Researcher: The target is axonemal dynein light intermediate polypeptide 1.

Target sequence: MDVLHLQEELDLKLQQRQARETGICPVRRELYSQCFDELIREVTINCIERGMLLHRVRDEIRMTVAAYQTLYESSVAFGMRKALQAEQGKADMEKKIAELEEEKRELERQVNEQKAKCEAVEKREIERRQVEEKKHGEEVQFLKRTNQQLKAQLEGIIAPKK

Starting binder sequence: GKEELPEFLKEIIEFIKERHPEIYKEVYSNNKEIQKLIKELSKDDDSEELIKLANRFWKEQKRFLEDLEKEAEEKFKKIIEELEKN

Modeller: All structures and outcomes here come from comparing computed predictions, not from measurements.

Researcher: Do the binder mutations L37->V, K52->L and R56->I reduce its hold on the target?

Modeller: Yes, the predicted hold is greatly reduced, so the starting design remains our baseline. Binder L37 originally rests against target R56 and V57, while K52 only grazes target Q7. Binder R56 forms a salt bridge with target D11 and a hydrogen bond to target Y32. Isoleucine's side chain can make neither, a plausible cost, but the variant cannot be placed reliably and the mutations aren't separated.

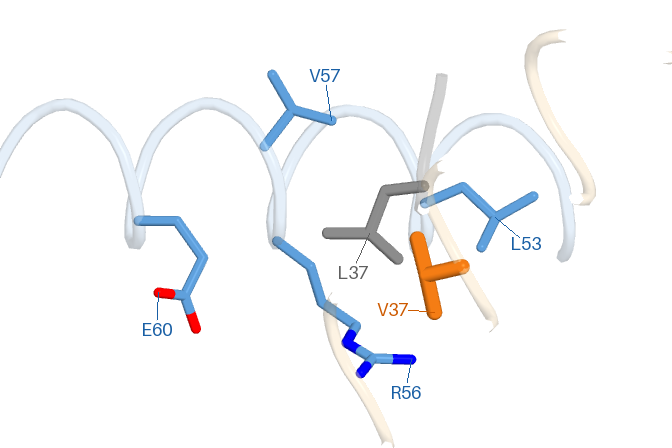
L37->V, overlaid on the earlier pose near target L53, R56, V57 and E60, with the old side chain gray, the new one orange and target residues blue. Only one of the repeated predictions is pictured each time, with dashes for its possible hydrogen bonds; the text follows the consensus of the predictions, so the two can differ.

Researcher: Does F64->L weaken the interaction?

Modeller: Yes, it weakens the modelled interaction, and F64 stays. Its ring lies against target I24, R29 and V65. The smaller leucine may be unable to span that patch, though its position is too uncertain to tell.

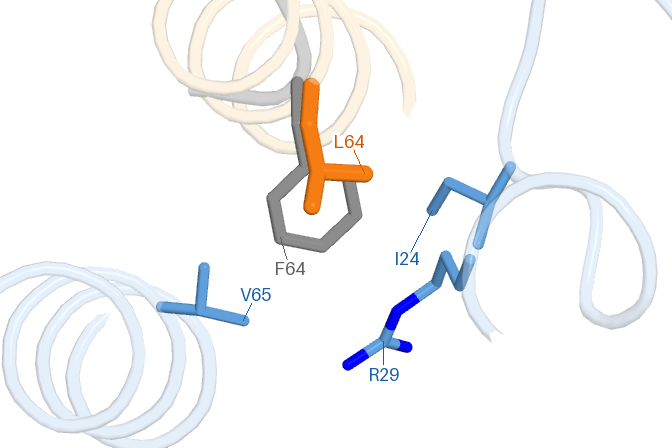
F64->L beside target I24, R29 and V65.

Researcher: Where does a design with F15->Y, D44->M and L50->E land relative to the baseline?

Modeller: Above it in the predictions, so all three carry forward. Binder L50 touches target L39 and L54; glutamate instead lies against target V43, R50 and L54 and forms a salt bridge with that arginine. In the binder's loop, M44 keeps contact with target R50 and adds target E49. Binder Y15 retains target F78 but gives up S74 and S75. The new charge pair may help, though no mutation can take the credit alone.

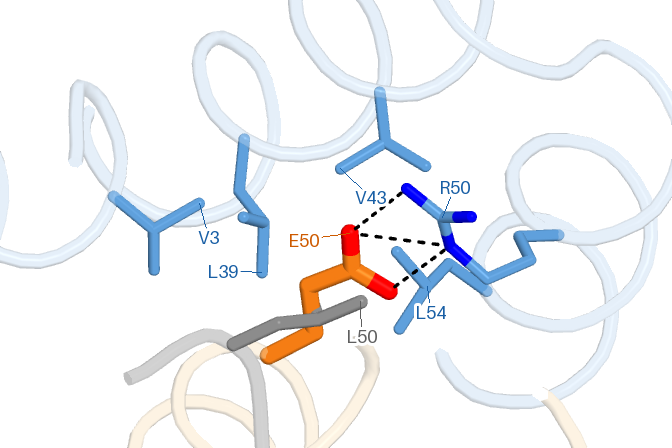
L50->E among target V3, L39, V43, R50 and L54.

Researcher: Do I12->M and A72->V improve affinity?

Modeller: Yes, predicted affinity improves, and both join the baseline. In the binder's first helix, I12 meets target S75, whereas methionine also reaches F78. In the third helix, A72 scarcely reaches target V76, while valine settles against both target Y72 and V76. Either or both may fill spare hydrophobic space.

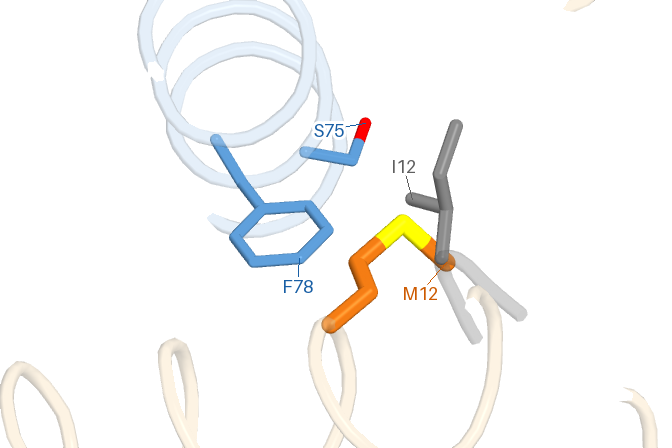
I12->M next to target S75 and F78.

Researcher: Do I34->L, I38->R and E60->Q improve or worsen binding?

Modeller: They worsen predicted binding sharply and are dropped. Binder I34 sits against target E60 and I61, I38 brushes target V57, and binder E60 pairs with target R28. Glutamine would forfeit that salt bridge, and arginine would bring a charge near a hydrophobic patch. With no dependable structure for the variant, these remain guesses.

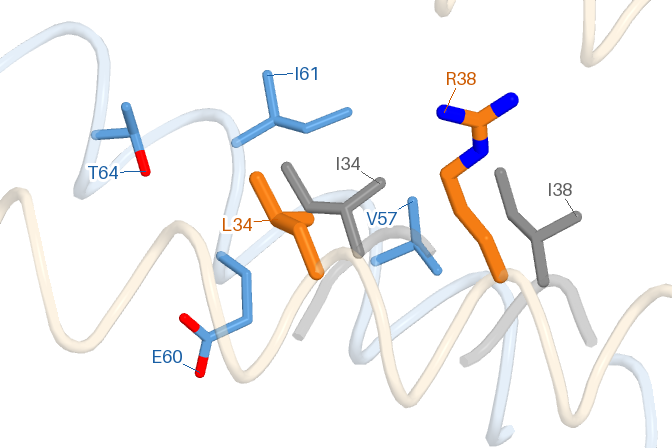
I34->L and I38->R near target V57, E60, I61 and T64.

Researcher: Does V72->M loosen the binder's hold?

Modeller: Yes, the computed hold is reduced, so valine stays. Methionine keeps target Y72 but trades V76 for S75, and binder F64 loses target Q69. Valine's compact, branched shape may suit this space, reaching further than alanine without extending away from target V76.

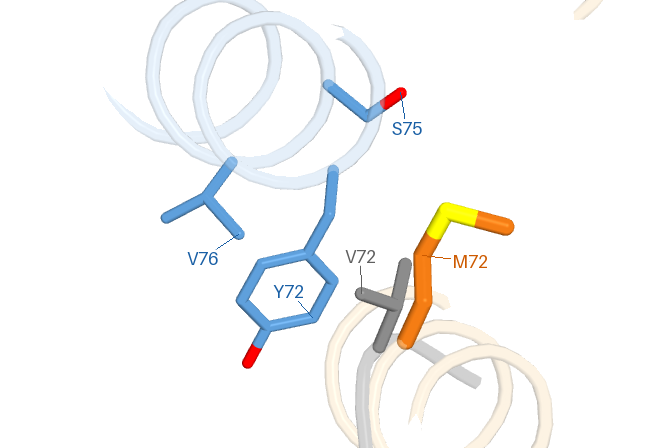
V72->M beside target Y72, S75 and V76.

Researcher: Do A54->M and L83->Y weaken the interaction?

Modeller: Yes, the predicted interaction is much weaker, and neither is kept. Binder A54 touches target F36, and methionine adds target L54. Binder L83 only skims target K82, A83 and A86, while tyrosine rests on A86. Meanwhile, binder E50 loses its packing against target R50 and L54, and binder V27 loses target A67. Methionine may crowd its neighbours, but the tyrosine could also be responsible.

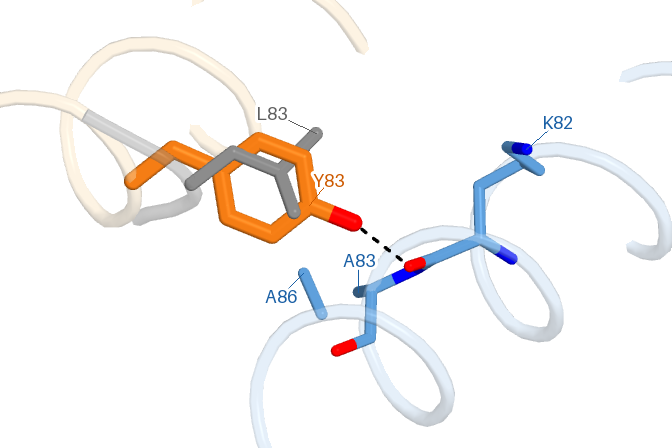
L83->Y near target K82, A83 and A86.

Researcher: Where does N30->G land against the baseline?

Modeller: Above it, as modelled, and it becomes the new baseline. N30, in the binder's second helix, hydrogen-bonds to target T64, which glycine hardly contacts. Binder E26 takes over that bond and gains target M63, although it also nears the like-charged target E60. Binder E33 loses both its salt bridge with target R56 and its own unfavorable charge contact with target E60. The benefit may come from this rearrangement of neighbours.

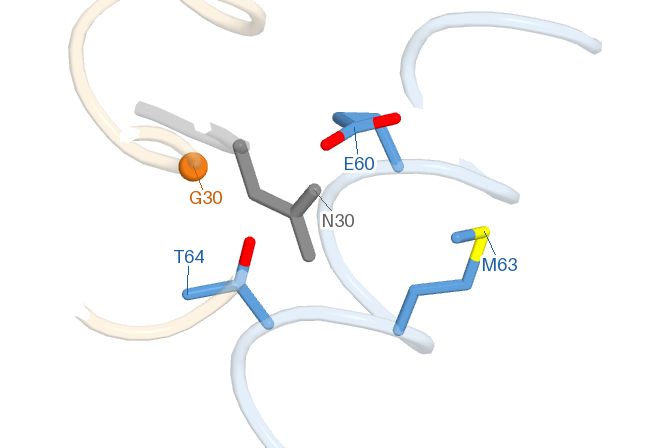
N30->G beside target E60, M63 and T64.

Researcher: Does I23->A improve affinity?

Modeller: Yes, affinity is expected to improve, and alanine is carried forward. It touches the same target residues as isoleucine: A67, T70 and L71. A smaller side chain may let the helices sit together more comfortably. However, binder Y15 loses target R81, and binder I16 and H20 lose target S74, so the contacts don't explain the gain.

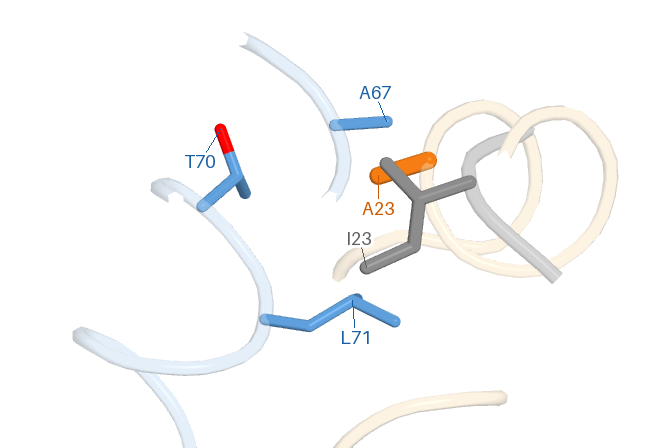
I23->A facing target A67, T70 and L71.

Researcher: Does E40->D improve or worsen binding?

Modeller: Neither; it looks about neutral in the predictions, and the baseline keeps E40. Both acids lie against target L53 without forming a salt bridge, so shortening the side chain probably changes little that matters.

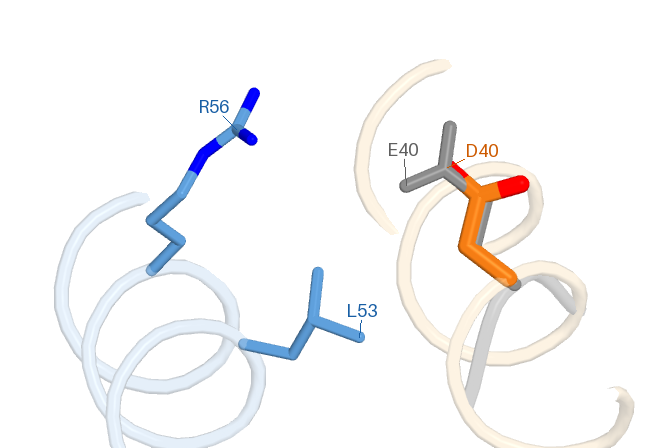
E40->D near target L53 and R56.

Researcher: Do E50->I, L65->K and L68->M reduce the hold on the target?

Modeller: Yes, the modelled hold is reduced, and the baseline stands. Binder I50 adds contact with target L39 but loses the salt bridge to target R50. Binder L65 touches target V65 and Y68, while lysine keeps only Y68. Binder M68 preserves leucine's contacts with target I24, Q69 and Y72. The lost charge pair and thinner packing at binder position 65 are both plausible causes.

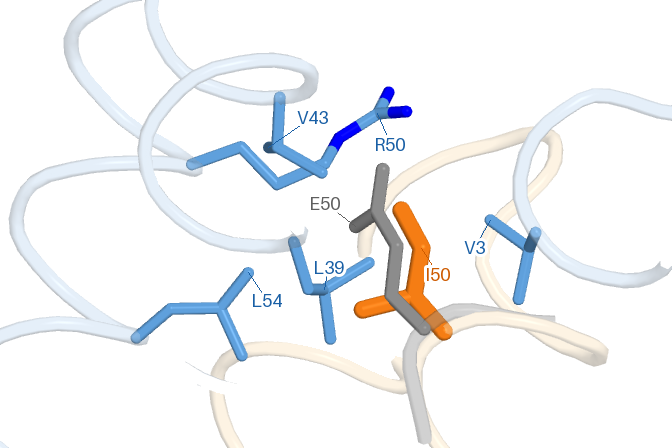
E50->I among target V3, L39, V43, R50 and L54.

Researcher: Do E50->Q, R56->L and L65->H weaken the interaction?

Modeller: Yes, it is predicted to be far weaker, so none is adopted. Binder Q50 packs like glutamate but lacks the charge to pair with target R50. Binder L56 still touches target Y32, but loses arginine's salt bridge to target D11 and hydrogen bonds to Q7 and Y32. Binder H65 gives up target V65 and gains a hydrogen bond to target Y72, which apparently cannot offset the combined losses.

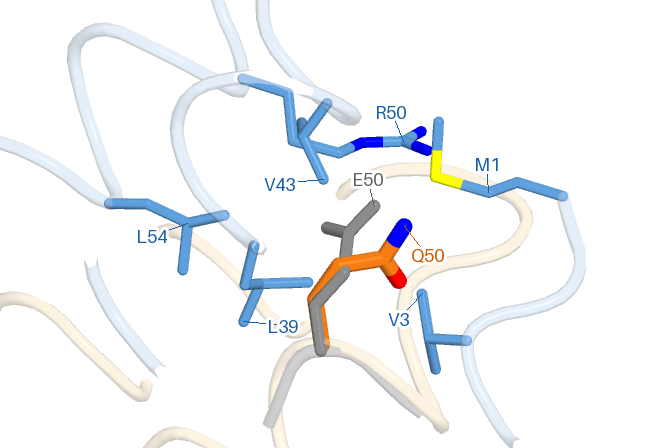
E50->Q with target V43, R50 and L54 nearby.

Researcher: Where does E50->R alone land?

Modeller: Below the baseline in predicted binding, so glutamate stays. Arginine reaches target V3 and L39 and keeps V43, but leaves target L54 and puts a positive charge beside target R50. This isolated change supports the inference that the site prefers an acid, consistent with the leucine, isoleucine and glutamine designs.

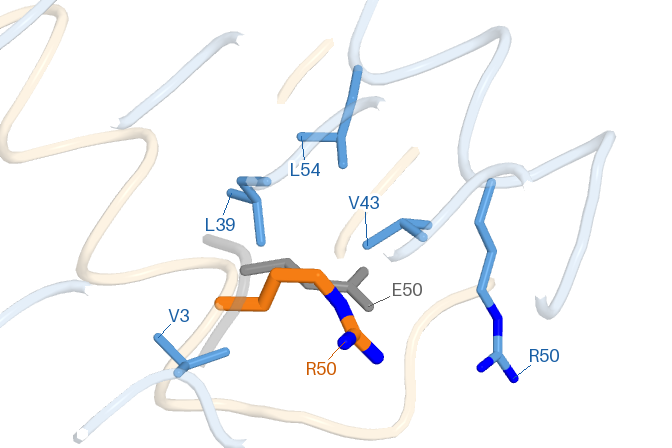
E50->R among target V3, L39, V43, R50 and L54.

Researcher: Does F76->Y improve affinity?

Modeller: No, computed affinity is roughly steady, and F76 remains. Phenylalanine lies against target S75 and V76. Tyrosine hydrogen-bonds to the backbone of target S75 and trades V76 for G79, while binder D67 loses its bond to the backbone of target G23. The gains and losses may cancel.

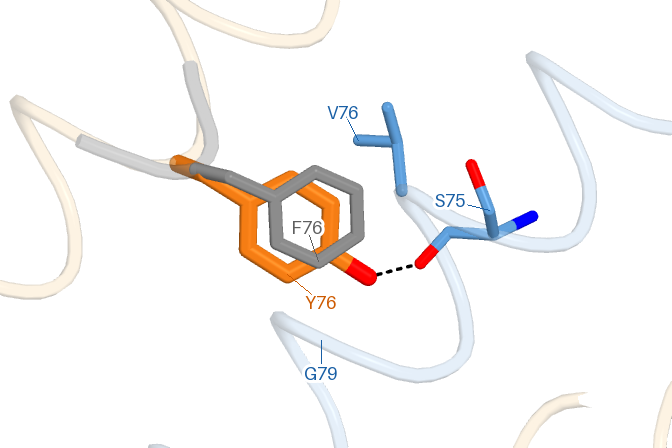
F76->Y beside target S75, V76 and G79.

Researcher: Do E11->L, E40->Q and E60->L improve or worsen binding?

Modeller: They greatly worsen predicted binding and are discarded. Binder L11 loses glutamate's salt bridge with target K82 and only grazes F78, while binder Q40 all but leaves target L53. Binder L60 still lies against target R28 and Y32, but cannot pair with the arginine's charge. Losing salt bridges is a likely cost, though each mutation's share is unknown.

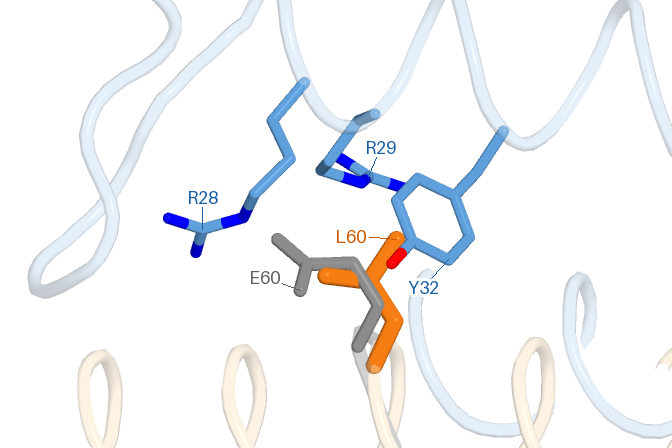
E60->L near target R28, R29 and Y32.

Researcher: Which design is best overall?

Modeller: The one carrying I12->M, F15->Y, I23->A, N30->G, D44->M, L50->E and A72->V. It is predicted to bind far better than the start, with a confidently modelled interface.

Final sequence: GKEELPEFLKEMIEYIKERHPEAYKEVYSGNKEIQKLIKELSKMDDSEEEIKLANRFWKEQKRFLEDLEKEVEEKFKKIIEELEKN

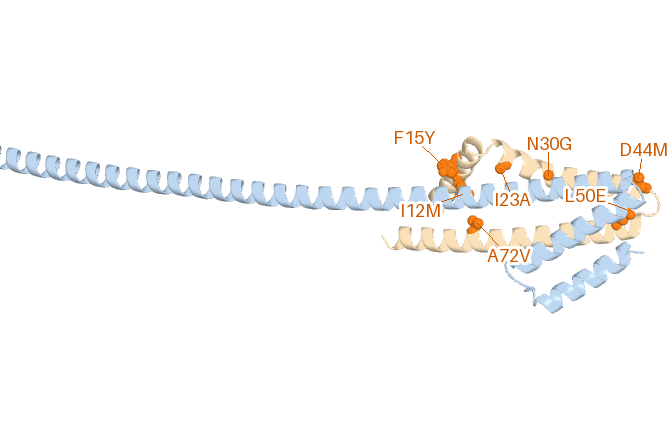
The final complex, with the target pale blue, the binder pale orange and side chains that differ from the start as orange spheres.

Researcher: What does this target want from a binder?

Modeller: The predictions favor a long hydrophobic face supported by matched charges. Those pairs are binder E50 with target R50, binder R56 with target D11, binder E60 with target R28, and binder E11 with target K82. Among them, only position 50 is tested alone.

On the binder's hydrophobic face, they favor phenylalanine over leucine at 64 and valine over methionine at 72. Binder M12, I34, L37, F57, L65 and L68 supply further packing, though their individual worth is unresolved. Small residues are preferred at binder positions 23 and 30, while 40 accepts either acid and 76 takes phenylalanine or tyrosine.

The predictions argue against removing the paired charges, placing a positive side chain beside target R50, or adding bulk at binder positions 54 and 83 together.